Computed effects of sequence changes in a nanobody against a Gp49-like protein

The target is a phage-derived Gp49-like protein from Bacteroidota.

Target, numbered from its first residue as shown: MNESSDVRKVIIFGEHFWEFYNAQTPKIKERINWTIKLIKTVERVPTKYLKNITGTTLYEMRMISGTNIYRIFCFFDKGKLVVVLNGFQKKSQKTPKNEIKLAEKLQKQYYDEQN

Starting binder, a nanobody, numbered sequentially along the chain rather than by an antibody scheme: DVQLVESGGGLVQPGGSLRLSCAASGRTISNYYVGWFRQAPGKEREFVVAISGKGSIYDAVSLEGRFTISRDNAKNTVYLQINSLRPEDTAVYYCASSRVFLWGDGNGMGPYAYWGQGTLVTVSS

This is the structural model for those sequences.
């Protein structure tokens, strides 16, 4: 019943998201779980939680816990499917270029493996 | 395509142990999720445990660590060690693999692209 009320499916591609997720405290895992549930169930997700990375097809899930800032990179495959790639704790105001490059590599790998 | 073949099932006594194998052919599955499921007579198939390509393990909470999954990428094979066997563990055990993990339906319960035919485990006194 709960699956029929979802507006999107979320899948995890590869290992990088899991390495990030498993390293987090229970509190941060709960925040991640809640944000993903929001993405699965809410038709229009506020940009506070999910925002396009300008100039790319990538999106970032956005989470804050106290002063700690977290980002998870993902993209939409055929509109209804969200593919989660990697996550990290943001240590400065700038998103690390290596994390964007990793997400782009994973996205390409995802599509290469579809064919 | 990936073909999965389970083996190692059989008749065991309560308290015993058993190791199931899931041998993959057709493609290397070293970077795939592999999950074990089971289906007891008259019941729905249930998730047991899964392992990622790098060895991260995702257990069903209700099984309390009696089930240990491992992989040997050199042999393109995944194993399920079942310890302290109980009559309620009697089921057909299936392995499945996929490149992606579906979030939100319980860990390891995503749509798996490839499934084995199953191996029967019977626990009786």
């Amino acid at each position: 019943m709960n699956e029929s009320s979802d507006v999107r499916k979320v899948i995890i591609f590869g290992e990088h998201f899991w390495e990030f997720y498993n390293a987090q405290t229970p509190k941060i895992k709960e925040r991640i779980n809640w944000t993903i549930k929001l993405i699965k169930t809410v038709e229009r997700v506020p940009t506070k939680y999910l925002k396009n990375i300008t100039g790319t097809t990538l999106y970032e899930m956005r989470m804050i816990s106290g002063t700690n800032i977290y980002r998870i990179f993902c993209f939409f495959d055929k509109g209804k499917l969200v593919v989660v790639l990697n996550g990290f704790q943001k240590k400065s105001q700038k998103t690390p270029k290596n994390e964007i490059k990793l997400a782009e590599k994973l996205q390409k790998q995802y599509y290469d493996e579809q064919n | 395509d990936v073909q999965l073949v389970e083996s190692g099932g059989g008749l065991v006594q309560p308290g015993g142990s058993l190791r199931l194998s899931c041998a993959a052919s057709g493609r290397t599955i070293s970077n795939y999720y592999v999950g074990w499921f089971r289906q007891a007579p008259g019941k729905e198939r249930e998730f047991v445990v899964a392992i990622s390509g790098k060895g991260s393990i995702y257990d069903a909470v209700s099984l309390e660590g009696r089930f240990t999954i491992s992989r040997d990428n050199a042999k393109n094979t995944v194993y399920l060690q079942i310890n302290s066997l109980r009559p309620e563990d009697t089921a057909v055990y299936y392995c499945a693999s996929s490149r992606v993990f579906l979030w939100g339906d319980g860990n390891g319960m995503g749509p798996y692209a490839y499934w084995g035919q199953g191996t029967l485990v019977t626990v009786s006194s």

Every structure described here is a computed model, and whether a change strengthens, weakens or preserves binding was likewise judged by computation, not by measurement.

Round 1. The change is S56->L in CDR2, and predicted affinity stays about where it was, so the starting design remains the baseline. In the baseline, the binder's S56 makes only slight contact with the target's E15 and N22. The new L56 lies against the target's W18 instead, a reasonable partner for a nonpolar side chain. Elsewhere, however, the binder's L102 gives up its contact with the target's I11. One nonpolar contact appears as another disappears, which may be why the prediction hardly moves.

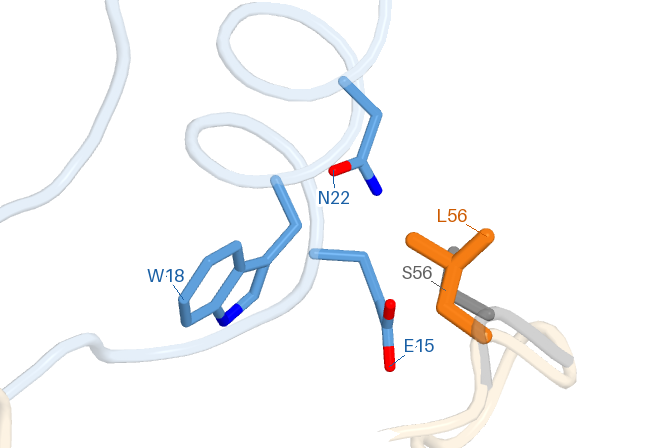
Close-up of S56->L with the target's E15, W18 and N22; the old side chain is gray, the new one orange and the target's residues blue. These views use one predicted model apiece and draw its polar contacts as dashes; the text follows the consensus of the predictions, so the two can differ.

Round 2. Y58->A in CDR2 is combined with W103->Y in CDR3, and the pair is a poorer predicted binder than the baseline, which is kept. In the baseline, the binder's Y58 rests against the target's W18. W103 reaches much further: its side chain lies among V10, I12, F17, W18, Y21, N33 and I36 of the target, while its backbone hydrogen-bonds with V10 and K40. The variant's placement is too uncertain for its new contacts to be read. Both replacements are smaller than the originals, so lost nonpolar contact is a plausible cause, but the two effects cannot be separated.

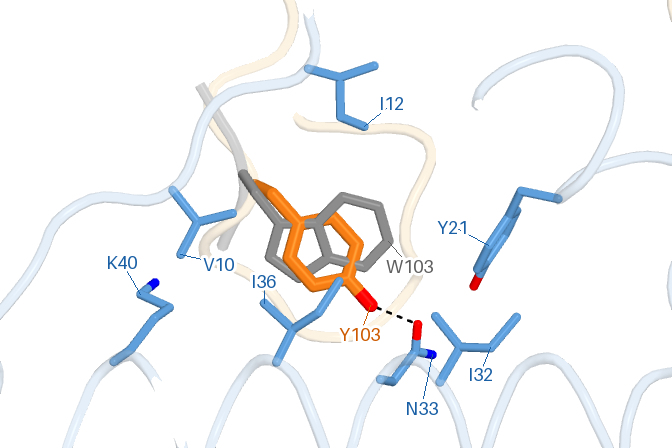
Close-up of W103->Y with the target's V10, I12, Y21, I32, N33, I36 and K40.

Round 3. With L102->V in CDR3, predicted affinity is essentially level with the baseline, and the change is not carried forward. The binder's L102 touches the target's I11. V102 keeps that contact and adds one with the target's K9. Valine is a little smaller than leucine but just as nonpolar, so it probably meets I11 in much the same way.

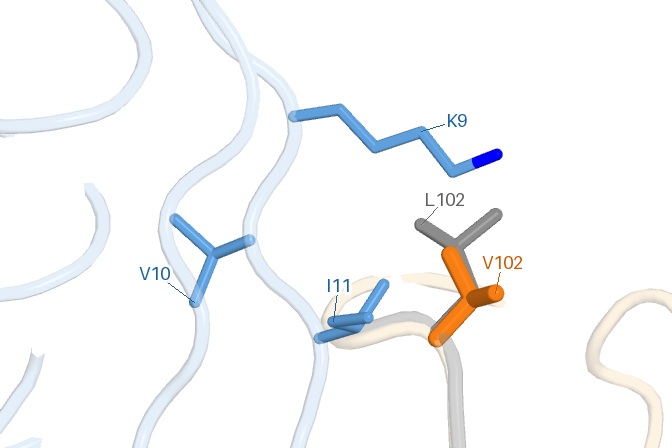
Close-up of L102->V with the target's K9, V10 and I11.

Round 4. Y33->Q in CDR1 and R99->H in CDR3 are made together, and they are predicted to destabilize the complex; the baseline stands. The binder's Y33 normally lies against the target's W18, hydrogen-bonds to it, and also hydrogen-bonds to the backbone of G14. R99 forms a salt bridge with the target's E113 and touches F13. No reliable placement emerges for the variant, so the fate of these contacts is unknown. Glutamine has no aromatic ring to set against W18, and histidine usually carries less positive charge than arginine. Either loss could contribute, and this round does not say which matters more.

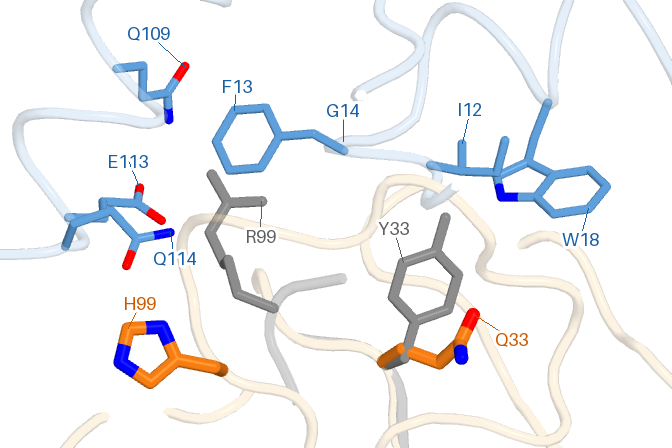
Close-up of R99->H/Y33->Q, with the variant laid onto the earlier design's pose, and the target's I12, F13, G14, W18, Q109, E113 and Q114.

Round 5. D105->R in CDR3 leaves predicted affinity roughly unchanged, and the baseline is retained. D105 has only a slight contact with the target's K40, and R105 settles against nothing in particular. The rest of the interface shifts. The binder's R27 gains a salt bridge with the target's E113, and R99 gains hydrogen bonds to G14 and Q109. Against that, S52 loses its hydrogen bond to E15, F101 its contact with I12, and L102 its contact with I11. These gains and losses may roughly cancel.

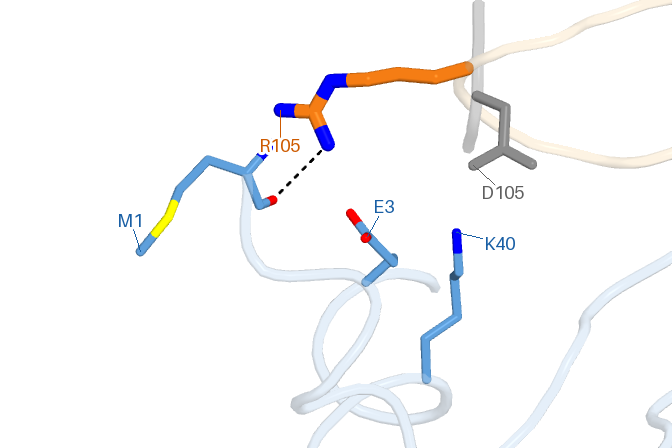
Close-up of D105->R with the target's M1, E3 and K40.

Round 6. The change is F101->L in CDR3, and predicted affinity falls, leaving the baseline in place. The binder's F101 sits against the target's I12 and W18, and its backbone pairs with that of I12 through hydrogen bonding. The model of the variant is not dependable enough to show what L101 does. Leucine is nonpolar too, but it has no aromatic ring to offer W18, which may account for the drop.

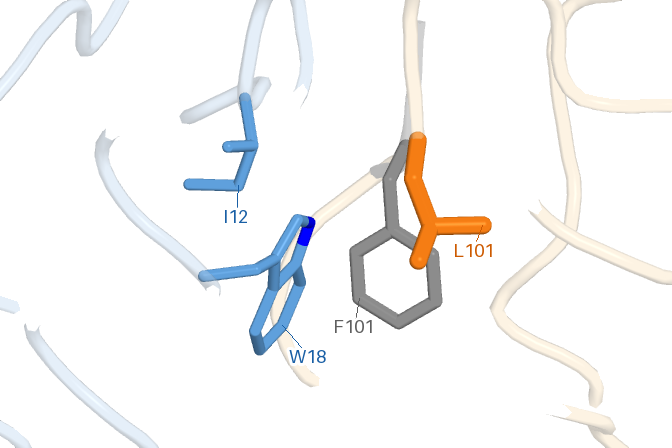
Close-up of F101->L with the target's I12 and W18.

Round 7. K54->N in CDR2 is paired with G104->Q in CDR3, and together they are expected to hurt binding, so neither is kept. The binder's K54 forms a salt bridge with the target's E19, lies against E15, and hydrogen-bonds to E15 through its backbone. G104 makes only a slight contact with the target's K40. The variant has no trustworthy placement. Asparagine is neutral and cannot replace the salt bridge with E19, which makes K54->N a reasonable suspect, but the pair alone does not prove it.

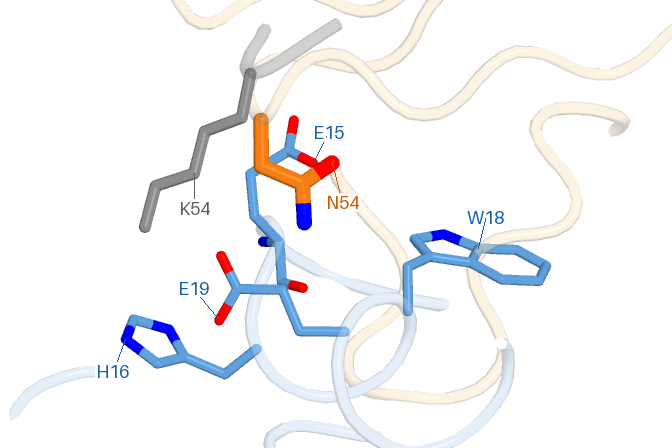
Close-up of K54->N, with the variant laid onto the earlier design's pose, and the target's E15, H16, W18 and E19.

Round 8. G53->R in CDR2 gives a poorer predicted binder, and the baseline carries on unchanged. The binder's G53 has no side chain to offer; its contribution is a backbone hydrogen bond to the target's E15. The position of R53 cannot be read with confidence. Charge alone would suggest attraction between arginine and the acidic E15, so simple chemistry does not explain this result.

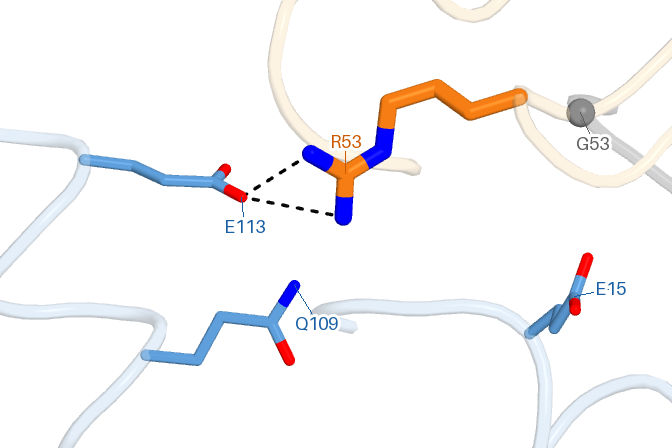
Close-up of G53->R with the target's E15, Q109 and E113.

Round 9. N31->Y in CDR1 is predicted to be neutral, and the baseline keeps its asparagine. The binder's N31 has only a glancing contact with the target's E113, and Y31 finds no lasting contact at all. With so little interaction before or after, a flat result is unsurprising.

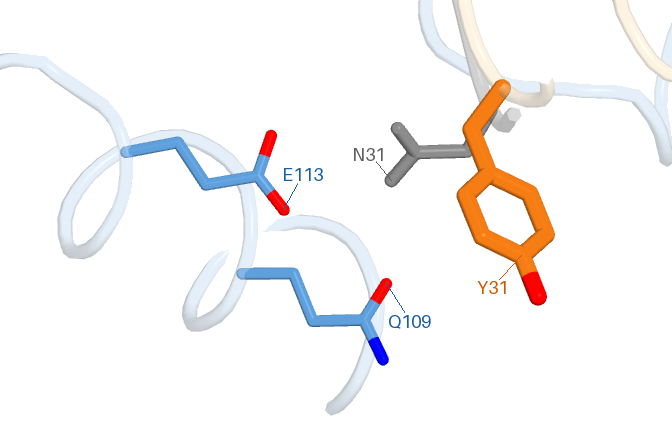
Close-up of N31->Y with the target's Q109 and E113.

Round 10. K54->N in CDR2 returns, this time with R99->D in CDR3, and predicted affinity decreases; the baseline is unchanged. Both original residues are positively charged and face acidic partners on the target: K54 pairs with E19, and R99 with E113. Once again the variant's placement is unreliable. Aspartate would bring negative charge towards E113, where repulsion is likely, while asparagine removes the charge near E19. The decline belongs to the pair, because neither change is tested alone here.

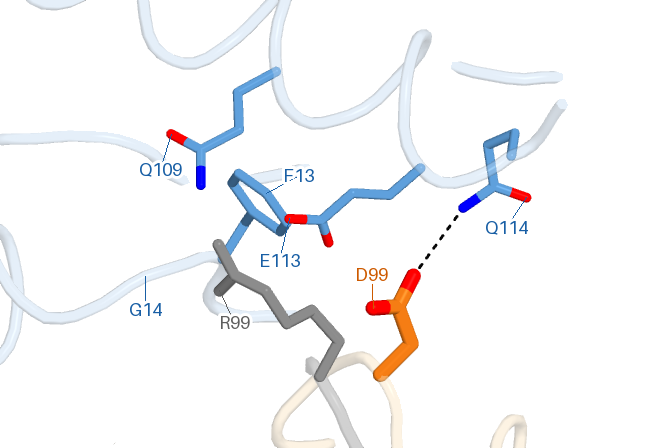
Close-up of R99->D with the target's F13, G14, Q109, E113 and Q114.

Round 11. G55->V in CDR2 raises predicted affinity by a large margin, and the design carrying V55 becomes the new baseline. The binder's G55 had no lasting contact with the target. V55 lies against E15, W18 and E19. Nearby, the backbone of S56 gains a hydrogen bond to the target's N22, and I57 comes to rest on W18. There is a price: S52 loses its hydrogen bond to E15, and K54 loses both its backbone hydrogen bond to E15 and its side-chain contact there. The likely benefit is the added nonpolar contact around W18, which appears to outweigh those losses.

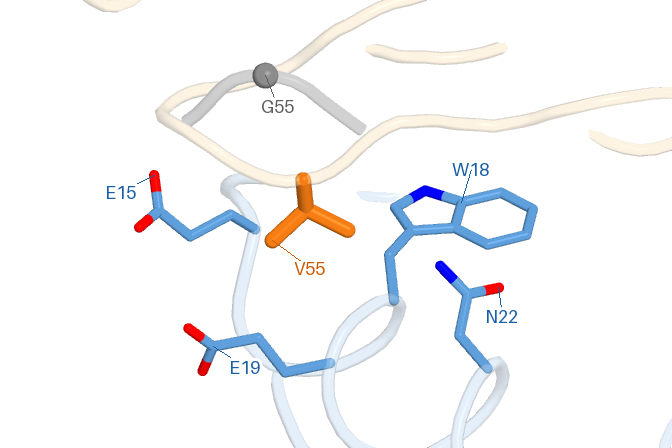
Close-up of G55->V with the target's E15, W18, E19 and N22.

Round 12. F101->E in CDR3, made on the V55 baseline, is predicted to destabilize the complex severely, and it is dropped. F101 still lies against the target's I12 and W18 and still shares backbone hydrogen bonding with I12. The variant has no dependable placement. Glutamate would put a negative charge where the baseline has an aromatic ring facing nonpolar and aromatic neighbors, a poor match that probably underlies the large fall.

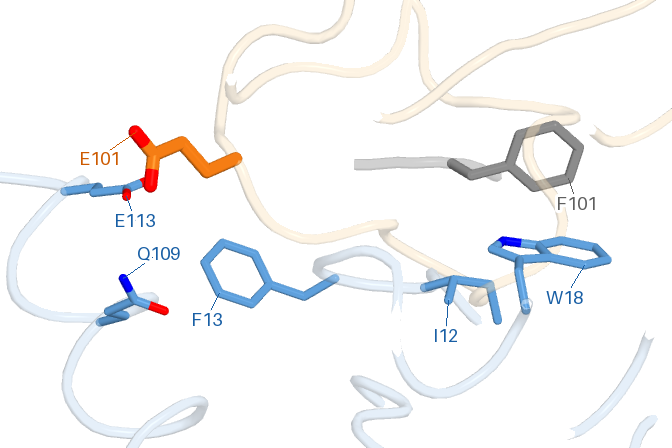
Close-up of F101->E, with the variant laid onto the earlier design's pose, and the target's I12, F13, W18, Q109 and E113.

Round 13. F101->L is tried again, now alongside V55, and it is probably a poorer predicted binder, though the call is less certain than in Round 6. The baseline keeps F101. This time the contacts can be read. L101 retains the backbone hydrogen bonding with the target's I12, but its side chain no longer lies against I12 or W18. The backbone of W103 also loses its hydrogen bond to K40. In partial exchange, Y33 hydrogen-bonds to the backbone of I12, and L102 touches K9. The missing aromatic contact is again the likeliest reason.

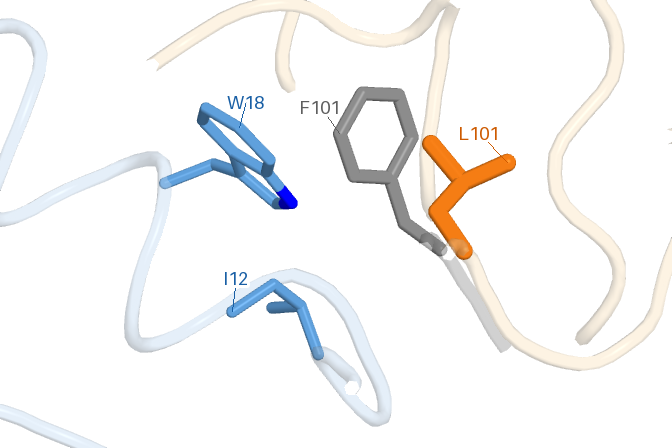
Close-up of F101->L with the target's I12 and W18.

Round 14. V55->S in CDR2 is expected to hurt binding badly, so V55 stays in the baseline. Where V55 touches the target's E15, W18 and E19, S55 has no lasting contact. The hydrogen bond from the backbone of S56 to N22 goes too, as does the contact between I57 and W18. The backbone of G53 regains a hydrogen bond to E15, and K54 lies against E15 once more, but these do not rescue the prediction. Serine is small and polar, and so probably a weak substitute for valine beside W18.

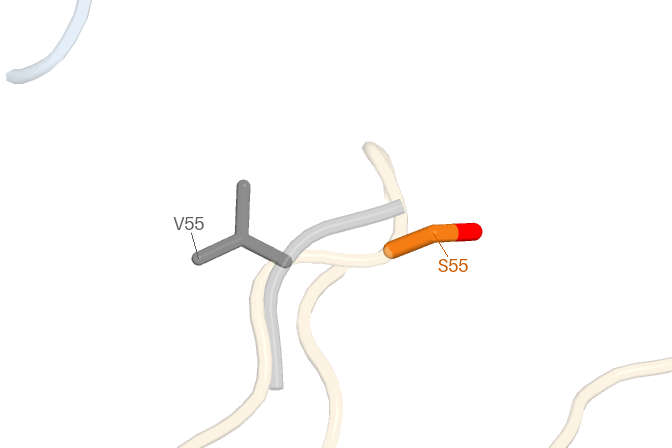
Close-up of V55->S, with the old binder laid onto the new pose; no target residue is close enough to be drawn.

Round 15. G104->Q in CDR3, now made alone, has no clear effect on predicted affinity, and the baseline keeps its glycine. G104 makes slight contact with the target's K40; Q104 does the same and also grazes E3. So little interaction changes that a neutral outcome fits. The result also shifts some suspicion for Round 7 towards K54->N, although that pair was tested without V55.

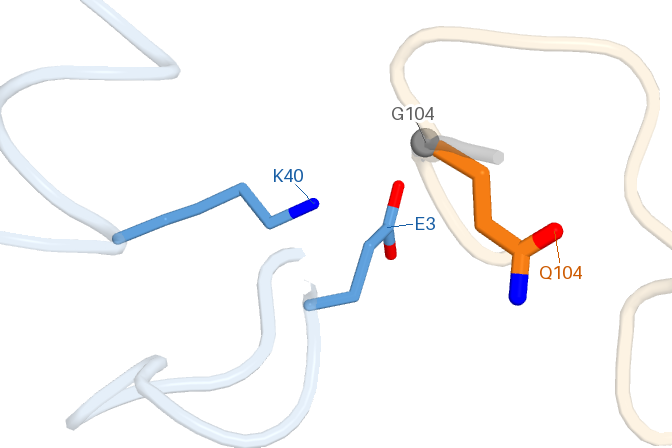
Close-up of G104->Q with the target's E3 and K40.

Round 16. F101->L is joined by D105->W, both in CDR3, and predicted affinity falls; the baseline is retained. As in Round 13, L101 keeps the backbone hydrogen bonding with the target's I12 but loses its side-chain contacts with I12 and W18. D105 had no lasting contact, whereas W105 lies against the target's M1. Y33 and S52 gain hydrogen bonds to the backbones of I12 and E15 respectively, and L102 touches K9. These additions evidently do not make up the deficit. The loss at 101 is a likely contributor, but the share due to W105 is unknown.

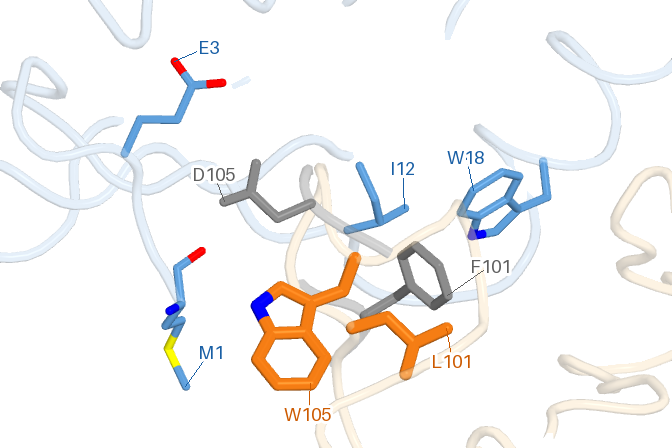
Close-up of F101->L/D105->W with the target's M1, E3, I12 and W18.

Round 17. S52->R/G53->K, two neighboring changes in CDR2, give a better predicted binder, and both are carried forward with V55 into the new baseline. Beforehand, S52 touched the target's G14 and E15 only lightly, and G53 did little more at E15. R52 now lies against G14 and E15 and forms a salt bridge with E15, while K53 also lies against E15. Two positive charges beside an acidic residue offer a sensible explanation. The gain belongs to the pair: G53->R was unfavorable in Round 8, but that was a different side chain, without R52 or V55.

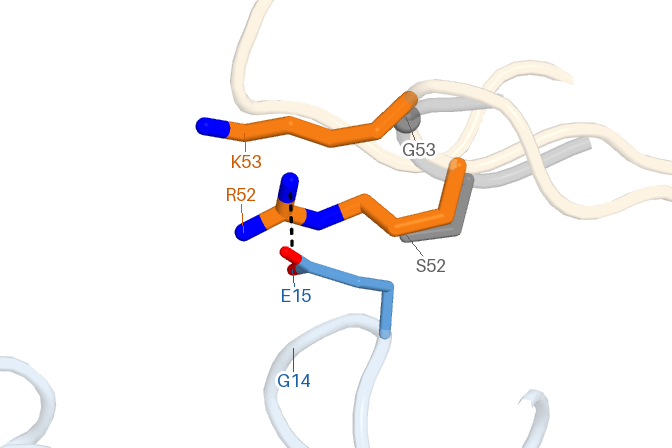
Close-up of S52->R/G53->K with the target's G14 and E15.

Round 18. V100->Y and G104->D are introduced together in CDR3, and the result is a poorer predicted binder, so the baseline does not change. The binder's V100 touches the target's I11, and Y100 still does. D104, like G104, makes only slight contact with K40. The listed contacts are therefore nearly identical before and after, and they do not explain the decline or point to either change.

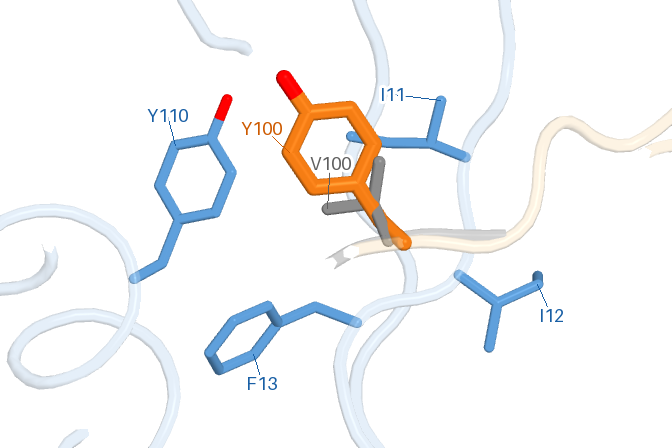
Close-up of V100->Y with the target's I11, I12, F13 and Y110.

Round 19. W103->R in CDR3 is predicted to weaken the complex drastically, and the baseline keeps its tryptophan. W103 occupies the same broad nonpolar and aromatic surroundings as at the start, with backbone hydrogen bonds to the target's V10 and K40. In the variant, the binder settles in a different pose, where R103 only grazes K78 and Q114. A charged side chain is a poor match for the surroundings that W103 fills, which probably disfavors the original arrangement.

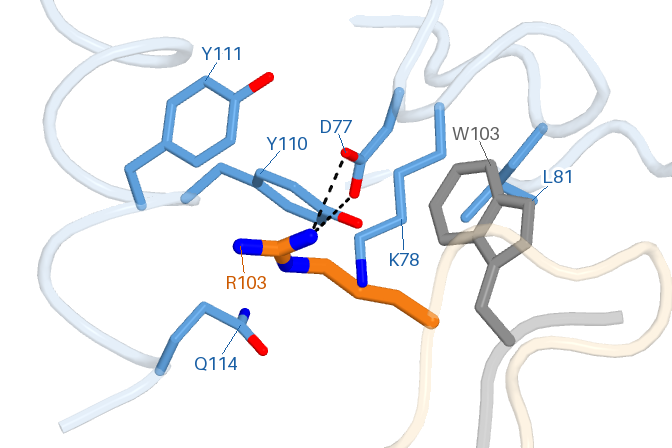
Close-up of W103->R, with the old binder laid onto the new pose, and the target's D77, K78, L81, Y110, Y111 and Q114.

The best design is the baseline from Round 17. It differs from the starting binder by S52->R, G53->K and G55->V, and its predicted affinity is far higher than the starting design's.

Final binder: DVQLVESGGGLVQPGGSLRLSCAASGRTISNYYVGWFRQAPGKEREFVVAIRKKVSIYDAVSLEGRFTISRDNAKNTVYLQINSLRPEDTAVYYCASSRVFLWGDGNGMGPYAYWGQGTLVTVSS

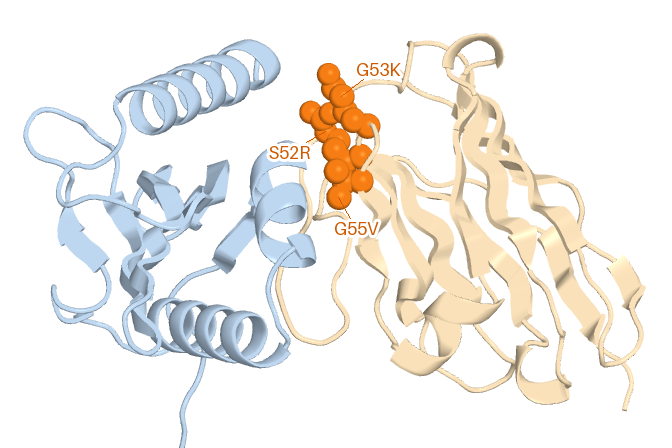
The whole final complex, with the target in pale blue, the binder in pale orange, and the side chains that differ from the start shown as orange spheres.

Taken together, the predictions favor a binder that sets large aromatic side chains from CDR3 against the target's nonpolar surface. Position 103 calls for tryptophan, which reaches from V10 and I12 to W18, Y21 and I36. Arginine there is strongly disfavored; tyrosine also fares worse, though only in company with Y58->A. Position 101 calls for phenylalanine against I12 and W18. Leucine is unfavorable or probably so in every test, even when the backbone hydrogen bonding survives, and glutamate is much worse.

In CDR2, position 55 wants a compact nonpolar side chain beside W18. Valine is strongly preferred to both glycine and serine. Next to it, the target's E15 appears to welcome positive charge, with arginine at 52 and lysine at 53 favored as a pair. Arginine at 53 alone, in the starting design, is not.

The remaining evidence is softer. Keeping Y33 near W18 and R99 opposite E113 looks prudent, but their replacements were tested only in combinations. The same caution applies to K54: both pairs containing K54->N do worse, yet K54 is not among the main contacts of the final model. V100->Y/G104->D is also unfavorable for reasons the contacts leave open.

Positions 31, 56, 102, 104 and 105 tolerate at least one substitution without a clear predicted change, so they seem less promising places to seek large gains. The main things to avoid are charge at 101 or 103, loss of the nonpolar side chain at 55, and, more tentatively, negative charge facing E113.